# Designing an antibody Fv against a PadR family regulator

An arginine on a helix stood out at this site, offering a positive charge beside a run of small and nonpolar side chains. The target was a PadR family transcriptional regulator from Halosegnis longus, possibly just one domain of it. Every structure and binding outcome here was computed, and none was measured.

Target sequence: MTAPADTELTRFQLHLLATVADTPAKGTAIQTQLETQYGSLGHARIYQNLDSLVEAGYVEKRPLDGRTNQYRLTDAGHEILAQEASFLIRYTTLEHPSEATRDDAADS

Starting Fv: VH: QVQLVQSGAELKKPGSSVKVSCKASGYDFTSKWMNWVKQAPGQGLEWIGRIYPAWDDTHYNQDFKDKATLTVDKSTNTAYMELSSLRSEDTAVYYCARQVFLVLADWGQGTLVTVSS VL: DIQMTQSPSTLSASVGDRVTITCKASENVDVFPSWYQQKPGKAPKLLIYGAKLLQTGVPSRFSGSGSGTDFTLTISSLQPDDFATYYCGQAYHKNPTFGQGTKVEVK

Predicted complex (target, then binder):
Amino acid sequence: MTAPADTELTRFQLHLLATVADTPAKGTAIQTQLETQYGSLGHARIYQNLDSLVEAGYVEKRPLDGRTNQYRLTDAGHEILAQEASFLIRYTTLEHPSEATRDDAADS
Amino acid sequence: QVQLVQSGAELKKPGSSVKVSCKASGYDFTSKWMNWVKQAPGQGLEWIGRIYPAWDDTHYNQDFKDKATLTVDKSTNTAYMELSSLRSEDTAVYYCARQVFLVLADWGQGTLVTVSS
Amino acid sequence: DIQMTQSPSTLSASVGDRVTITCKASENVDVFPSWYQQKPGKAPKLLIYGAKLLQTGVPSRFSGSGSGTDFTLTISSLQPDDFATYYCGQAYHKNPTFGQGTKVEVK
């Protein structure tokens, strides 16, 4: 079994992995969601990278119908995504609101 | 807006079974784990299990593997938990909760199941 | 399973007090514990996730801190709406687990 950190992910692959975590679905739904961040993307680029994540053991796919697949994170995929999230959380210092106006914003 | 609406309270006799429902709206029901949590009277929270609706994958707390059965109906966006062979210690409020990544983010209102002779 | 141990079990406080609740995990749970508020007859409500990130709509008087095994929920100035039971929990390992709860009640 390969350790979750054995394969280095590109930034694009990490964002794709996070998109699958949020919207585990068919590839067209995943592409649509990722394109809100990236603008228009080639179909081949999406599916080549999904296949790379499947080959790395971070994503699994299952046929939905004769033409489409559904994608979901594996346990290893969850773990590597958790490691990336932990780094951002640990080293992000959030400025707290100094006035009641910040409390009003937090209530929304 | 995410909503989880559970079925109403149940009064049951020992030895019977009960099926609690949790109707989901406001998100893609098939794309998130649905969790079930027990809270006995005056007690804390105890995780029962979860189901992934798209694939019918289930994961159970070992303590509940012979007690609870989790199912879904994707056509009605409804998750179900069936409790079998009810005993007095099964008296509790049961919650469904939608998992987002590593967080139980949204909770149903709870279903009280009372088991009395 | 990962045991989550809260202290104290019960806390008496007045409006305006600074309230601190601790949660200790029996194993490393990184930054992934969450904090929940529960009022009688109501479902738990998510307050904080990722140890320190406020859920939308939660007042800024709530804050969280910690990583690894030791976590803290703080209410900087207790309000009447904050008298409730608080739970820490984790869903990072396979079996999600919760602390036993801390009841914050009127002094």

Numbering runs sequentially along each chain rather than following an antibody scheme. In the starting model, the light chain lay along the target helix bearing that arginine, R90. The heavy chain reached the same helix, the loop around target P24 and the strands carrying target Q70 and R72.

## 1. Heavy-chain A54G

Heavy-chain A54, in CDR-H2, only grazed target Q70. On this target, A54G was predicted to be a probable wash and was not kept. Glycine made no steady contact. Heavy-chain K32 gained a salt bridge to target D22 while heavy-chain W55 lost its hydrogen bond to target Q70, changes that may have offset each other.

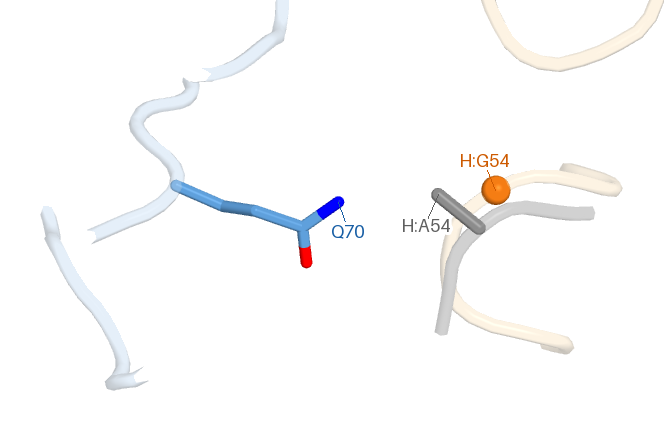
Heavy-chain A54G near target Q70, with the old side chain gray, the new one orange and target residues blue. Dashes in these pictures mark polar contacts in a single prediction; the discussion ignores those that don't recur across predictions.

## 2. Heavy-chain L102A

Heavy-chain L102, in CDR-H3, brushed target A82. Against the best design so far, L102A likely lost on predicted binding and was dropped. Alanine had no steady contact, and the binder shifted on the target. Despite its light touch, leucine may have helped seat the loop.

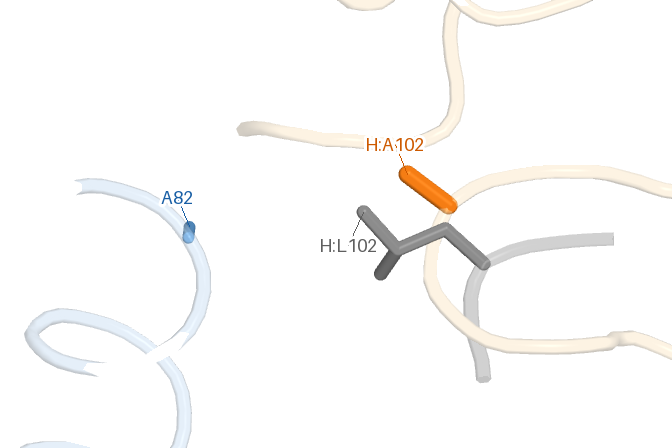
Heavy-chain L102A beside target A82.

## 3. Light-chain K52D

Light-chain K52, in CDR-L2, lay against target I89 and hydrogen-bonded to the backbone of target I89 and T92. According to the prediction, K52D made the binder far worse at holding the target, and it was discarded. No reliable binding arrangement emerged. Lysine can donate hydrogen bonds to the carbonyl oxygens exposed where a helix ends, whereas a short, negative aspartate would probably repel them.

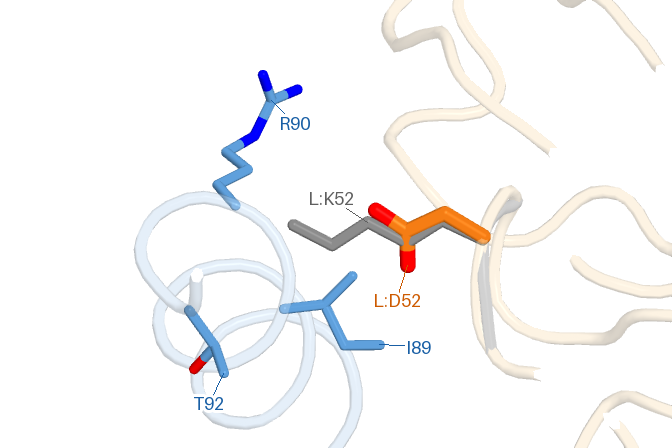
Light-chain K52D laid onto the earlier design's pose, with target I89, R90 and T92.

## 4. Heavy-chain Y52L

Heavy-chain Y52, in CDR-H2, rested against target P24 and R72. In a word, the prediction for Y52L was better, and this variant became the best design so far. Leucine touched only P24. Heavy-chain S31 traded target P24 for T23, heavy-chain K32 settled against target D22 with a salt bridge, and heavy-chain W55 lost its bond to target Q70. The smaller side chain perhaps let CDR-H1 fit the target loop more comfortably.

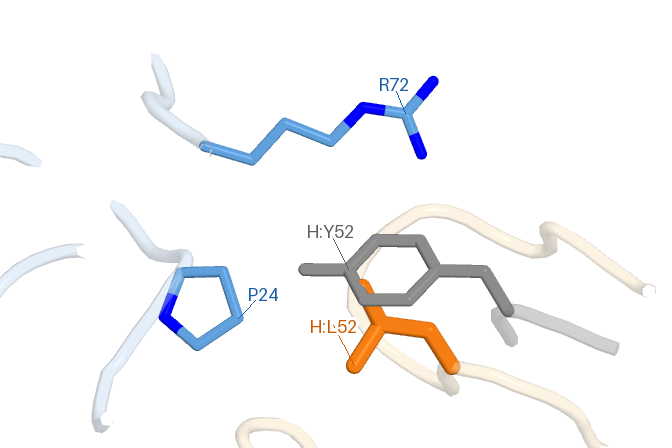
Heavy-chain Y52L with target P24 and R72.

## 5. Light-chain L54F

Light-chain L54, in CDR-L2, had no lasting contact with the target. With L54F, the modelled hold was essentially unchanged, so leucine stayed. The new ring met target H96, which also gained a hydrogen bond from the backbone of light-chain V58. These contacts with a peripheral, possibly mobile loop seemed to be worth little.

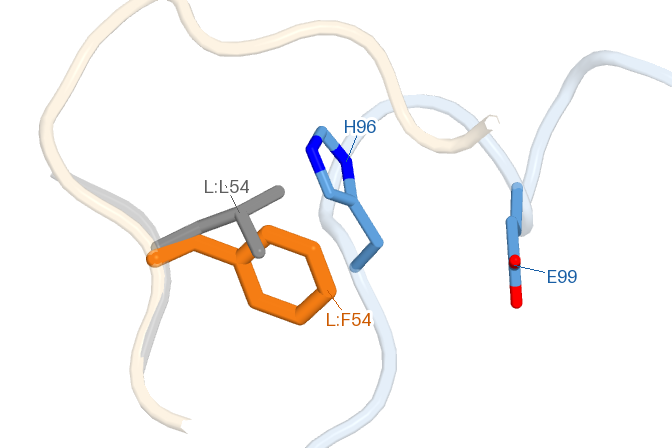
Light-chain L54F with target H96 and E99.

## 6. Light-chain F32I

Light-chain F32, in CDR-L1, covered target A82, A85 and S86. F32I was predicted to be a large impairment and was set aside. Isoleucine only skimmed A82 and S86, and light-chain D30 lost its hydrogen bond to target S86. Small residues leave a shallow surface on a helix, which a broad ring probably filled better than a short, branched side chain.

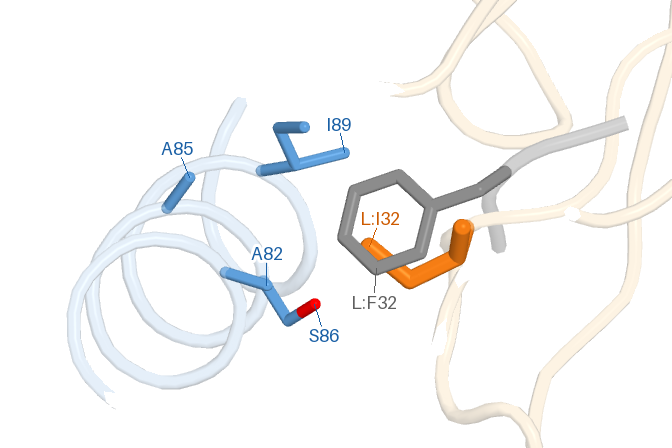
Light-chain F32I facing target A82, A85, S86 and I89.

## 7. Light-chain F32M

The same phenylalanine, spanning target A82, A85 and S86, was next replaced by methionine. Against the best design so far, F32M likely lost on computed binding, so F32 remained. Methionine reached target S86 and I89 but left both alanines. Hydrogen bonds from light-chain S67 to target R90 and light-chain Y92 to target E79 also disappeared. Flexibility may explain the milder penalty than with isoleucine, but hydrophobicity alone did not appear to replace the ring.

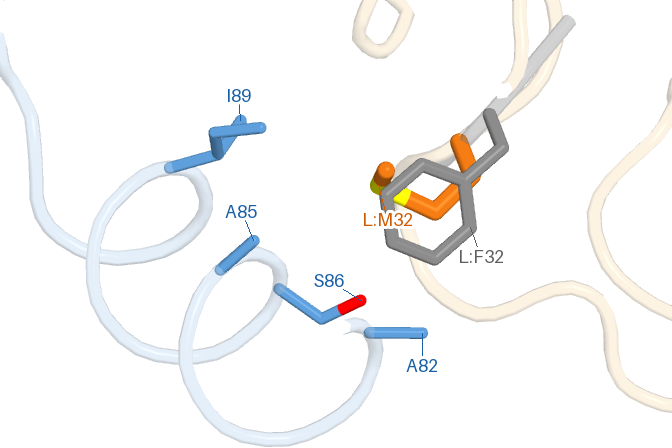
Light-chain F32M facing target A82, A85, S86 and I89.

## 8. Heavy-chain A54Y

Heavy-chain A54 now hydrogen-bonded to target Q70 through its backbone. According to the prediction, A54Y made the binder worse at holding the target, and it was not kept. Tyrosine lay against target A25 and Q70 and hydrogen-bonded to the backbone of target K26. Those added contacts did not explain the loss, though fitting the ring may have strained the loop.

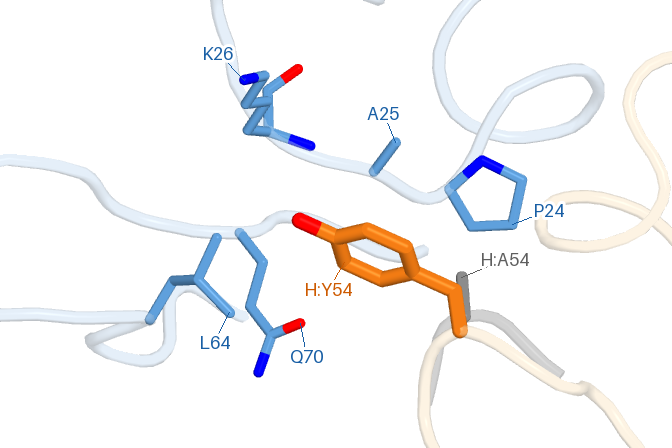
Heavy-chain A54Y among target P24, A25, K26, L64 and Q70.

## 9. Heavy-chain S31Y

Heavy-chain S31, in CDR-H1, sat against target T23. The one-word prediction for S31Y was better, and it joined Y52L in the best design so far. Tyrosine stretched across target T23, P24 and A25. Aromatic rings pair well with proline, which plausibly outweighed heavy-chain K32 easing away from target D22 and heavy-chain A54 losing its bond to target Q70.

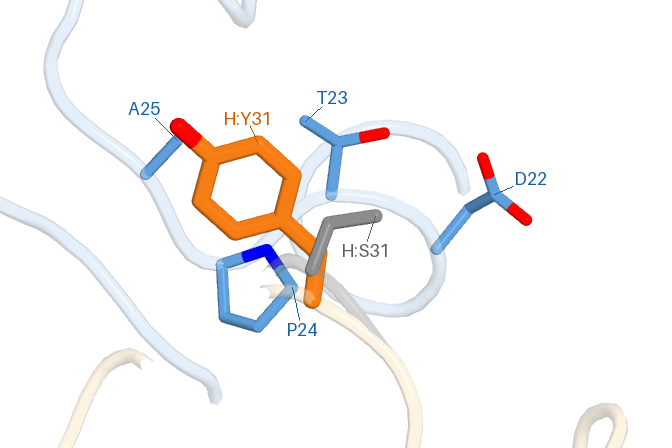
Heavy-chain S31Y along target D22, T23, P24 and A25.

## 10. Light-chain V31A

Light-chain V31, in CDR-L1, nestled among target S86, I89 and R90. With V31A, the modelled hold loosened sharply, and valine was retained. Alanine reached only I89, the binder shifted, and heavy-chain L102 lost the contact it had by then made with target H78. Valine's branches probably filled the space between helical turns and kept the Fv in register.

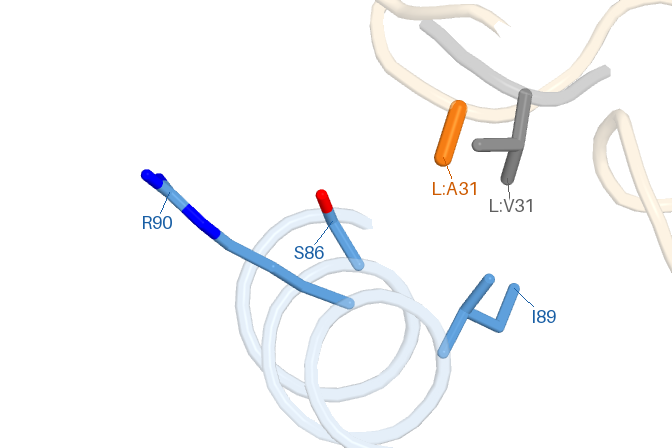
Light-chain V31A with target S86, I89 and R90.

## 11. Heavy-chain A54G

Heavy-chain A54 now made glancing contact with target P24, R62 and Q70. In this setting, A54G was predicted to be a probable improvement, and it was carried forward. Glycine only brushed Q70. Heavy-chain W55 regained its hydrogen bond to that target residue, while heavy-chain L52 left target P24. The same edit had been neutral before Y52L and S31Y, so extra room or backbone freedom apparently helped only once the neighbors had changed.

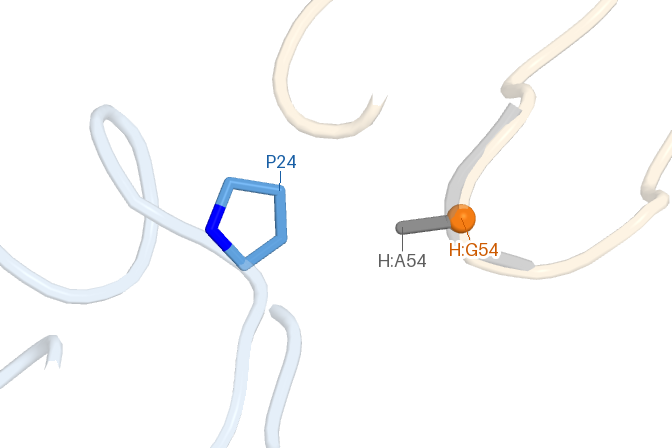
Heavy-chain A54G near target P24.

## 12. Light-chain D30G

Light-chain D30, in CDR-L1, formed a salt bridge with target R90 and a hydrogen bond with target S86. Against the best design so far, D30G lost heavily on predicted binding and was dropped. Glycine had no stable contact, light-chain V31 and S67 both let go of target R90, and heavy-chain F101 left target A82. The carboxylate probably held the arginine in place for its other partners.

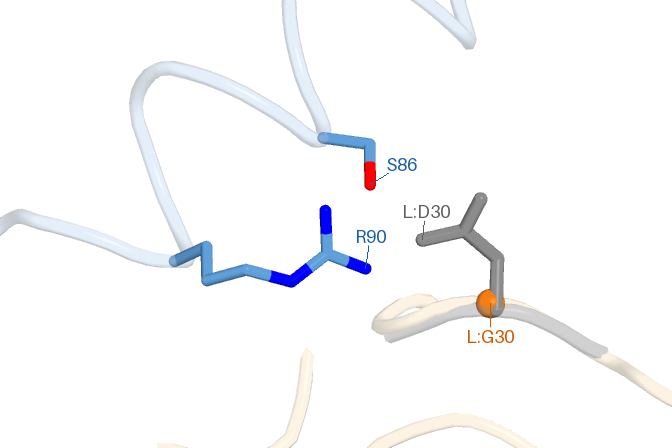
Light-chain D30G with target S86 and R90.

## 13. Heavy-chain G54Y

Heavy-chain G54 lay just within reach of target Q70. According to the prediction, G54Y left the binder worse at holding the target, so glycine stayed. Tyrosine again met target A25, Q70 and the K26 backbone. It also hydrogen-bonded to target Q70, while heavy-chain W55 lost that bond. Bulk here seemed to cost more than its contacts returned.

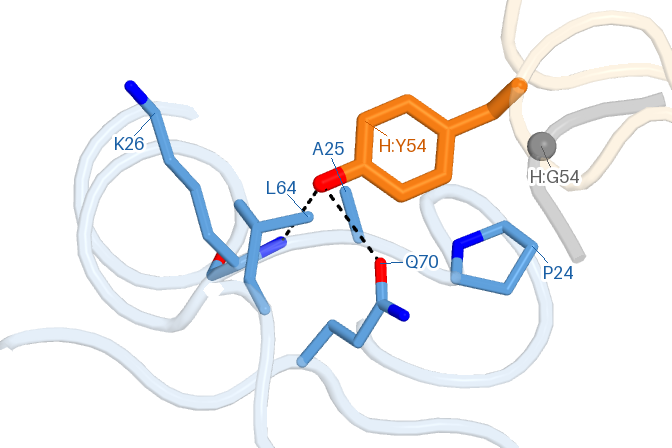
Heavy-chain G54Y among target P24, A25, K26, L64 and Q70.

## 14. Heavy-chain L102H

Heavy-chain L102 leaned on target H78. In a word, the prediction for L102H was worse, and it was not adopted. Histidine only grazed target A82, while heavy-chain F101 lost A82 and picked up target A21. Taken with the alanine variant, this suggested that the position needed both leucine's bulk and its nonpolar character.

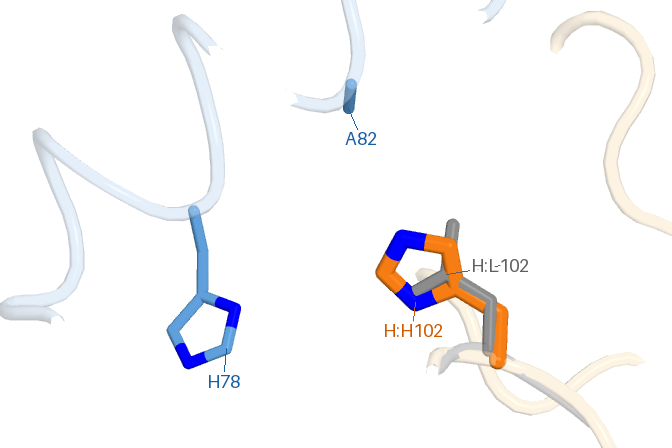
Heavy-chain L102H with target H78 and A82.

## 15. Heavy-chain Y31S

Heavy-chain Y31 covered target T23, P24 and A25. With Y31S, the modelled hold loosened, and tyrosine was kept. Serine made only faint contact with target D22, T23 and P24. The reversal supported the idea that the ring's coverage still mattered with glycine at heavy-chain position 54.

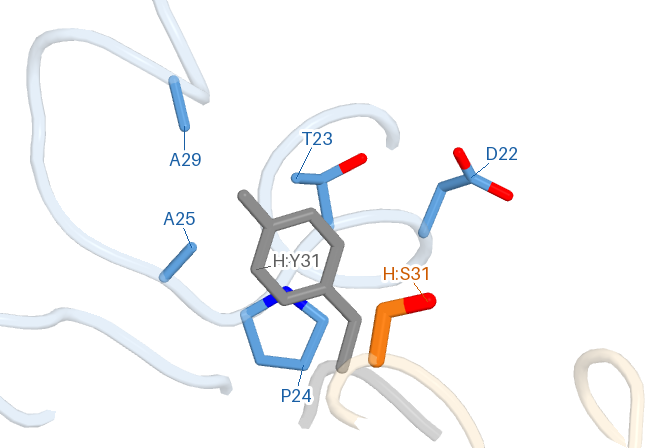
Heavy-chain Y31S near target D22, T23, P24, A25 and A29.

## The best design and what the target wants

The best design carried heavy-chain S31Y, Y52L and A54G. It was predicted to bind far better than the start, with a confidently modelled interface.

Final Fv: VH: QVQLVQSGAELKKPGSSVKVSCKASGYDFTYKWMNWVKQAPGQGLEWIGRILPGWDDTHYNQDFKDKATLTVDKSTNTAYMELSSLRSEDTAVYYCARQVFLVLADWGQGTLVTVSS VL: DIQMTQSPSTLSASVGDRVTITCKASENVDVFPSWYQQKPGKAPKLLIYGAKLLQTGVPSRFSGSGSGTDFTLTISSLQPDDFATYYCGQAYHKNPTFGQGTKVEVK

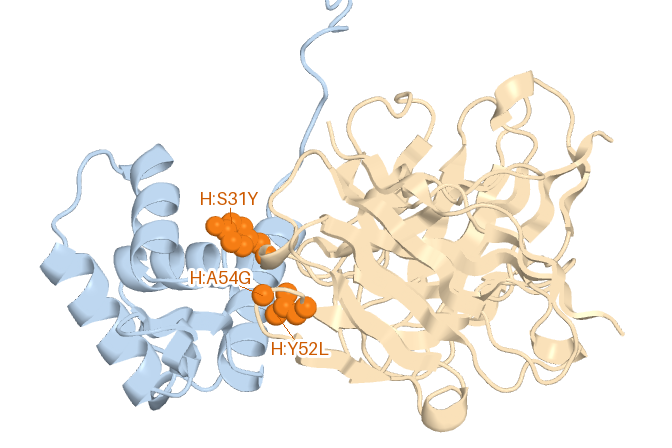
The final complex, with the target pale blue, the binder pale orange and side chains that differ from the start as orange spheres.

The predictions favored a close fit along the target helix. On the light chain, that meant an aromatic ring at position 32 over target A82, A85 and S86, a branched nonpolar residue at 31 beside target I89, an acid at 30 for target R90, and lysine at 52 for the target backbone at I89 and T92.

On the heavy chain, they favored tyrosine at 31 across the target P24 loop, leucine over tyrosine at 52, glycine at 54 alongside those two, and leucine at 102 against target H78. Heavy-chain K32 and D57 paired with target D22 and R72, heavy-chain W55 covered the strands, and heavy-chain F101 and light-chain Y92 met the helix, though none of these was varied.

The predictions argued against shrinking the helix-facing side chains, giving up the ring at light-chain 32, or placing an acid at light-chain 52, histidine at heavy-chain 102 or bulk at heavy-chain 54. Extra contact with target H96 brought no expected gain.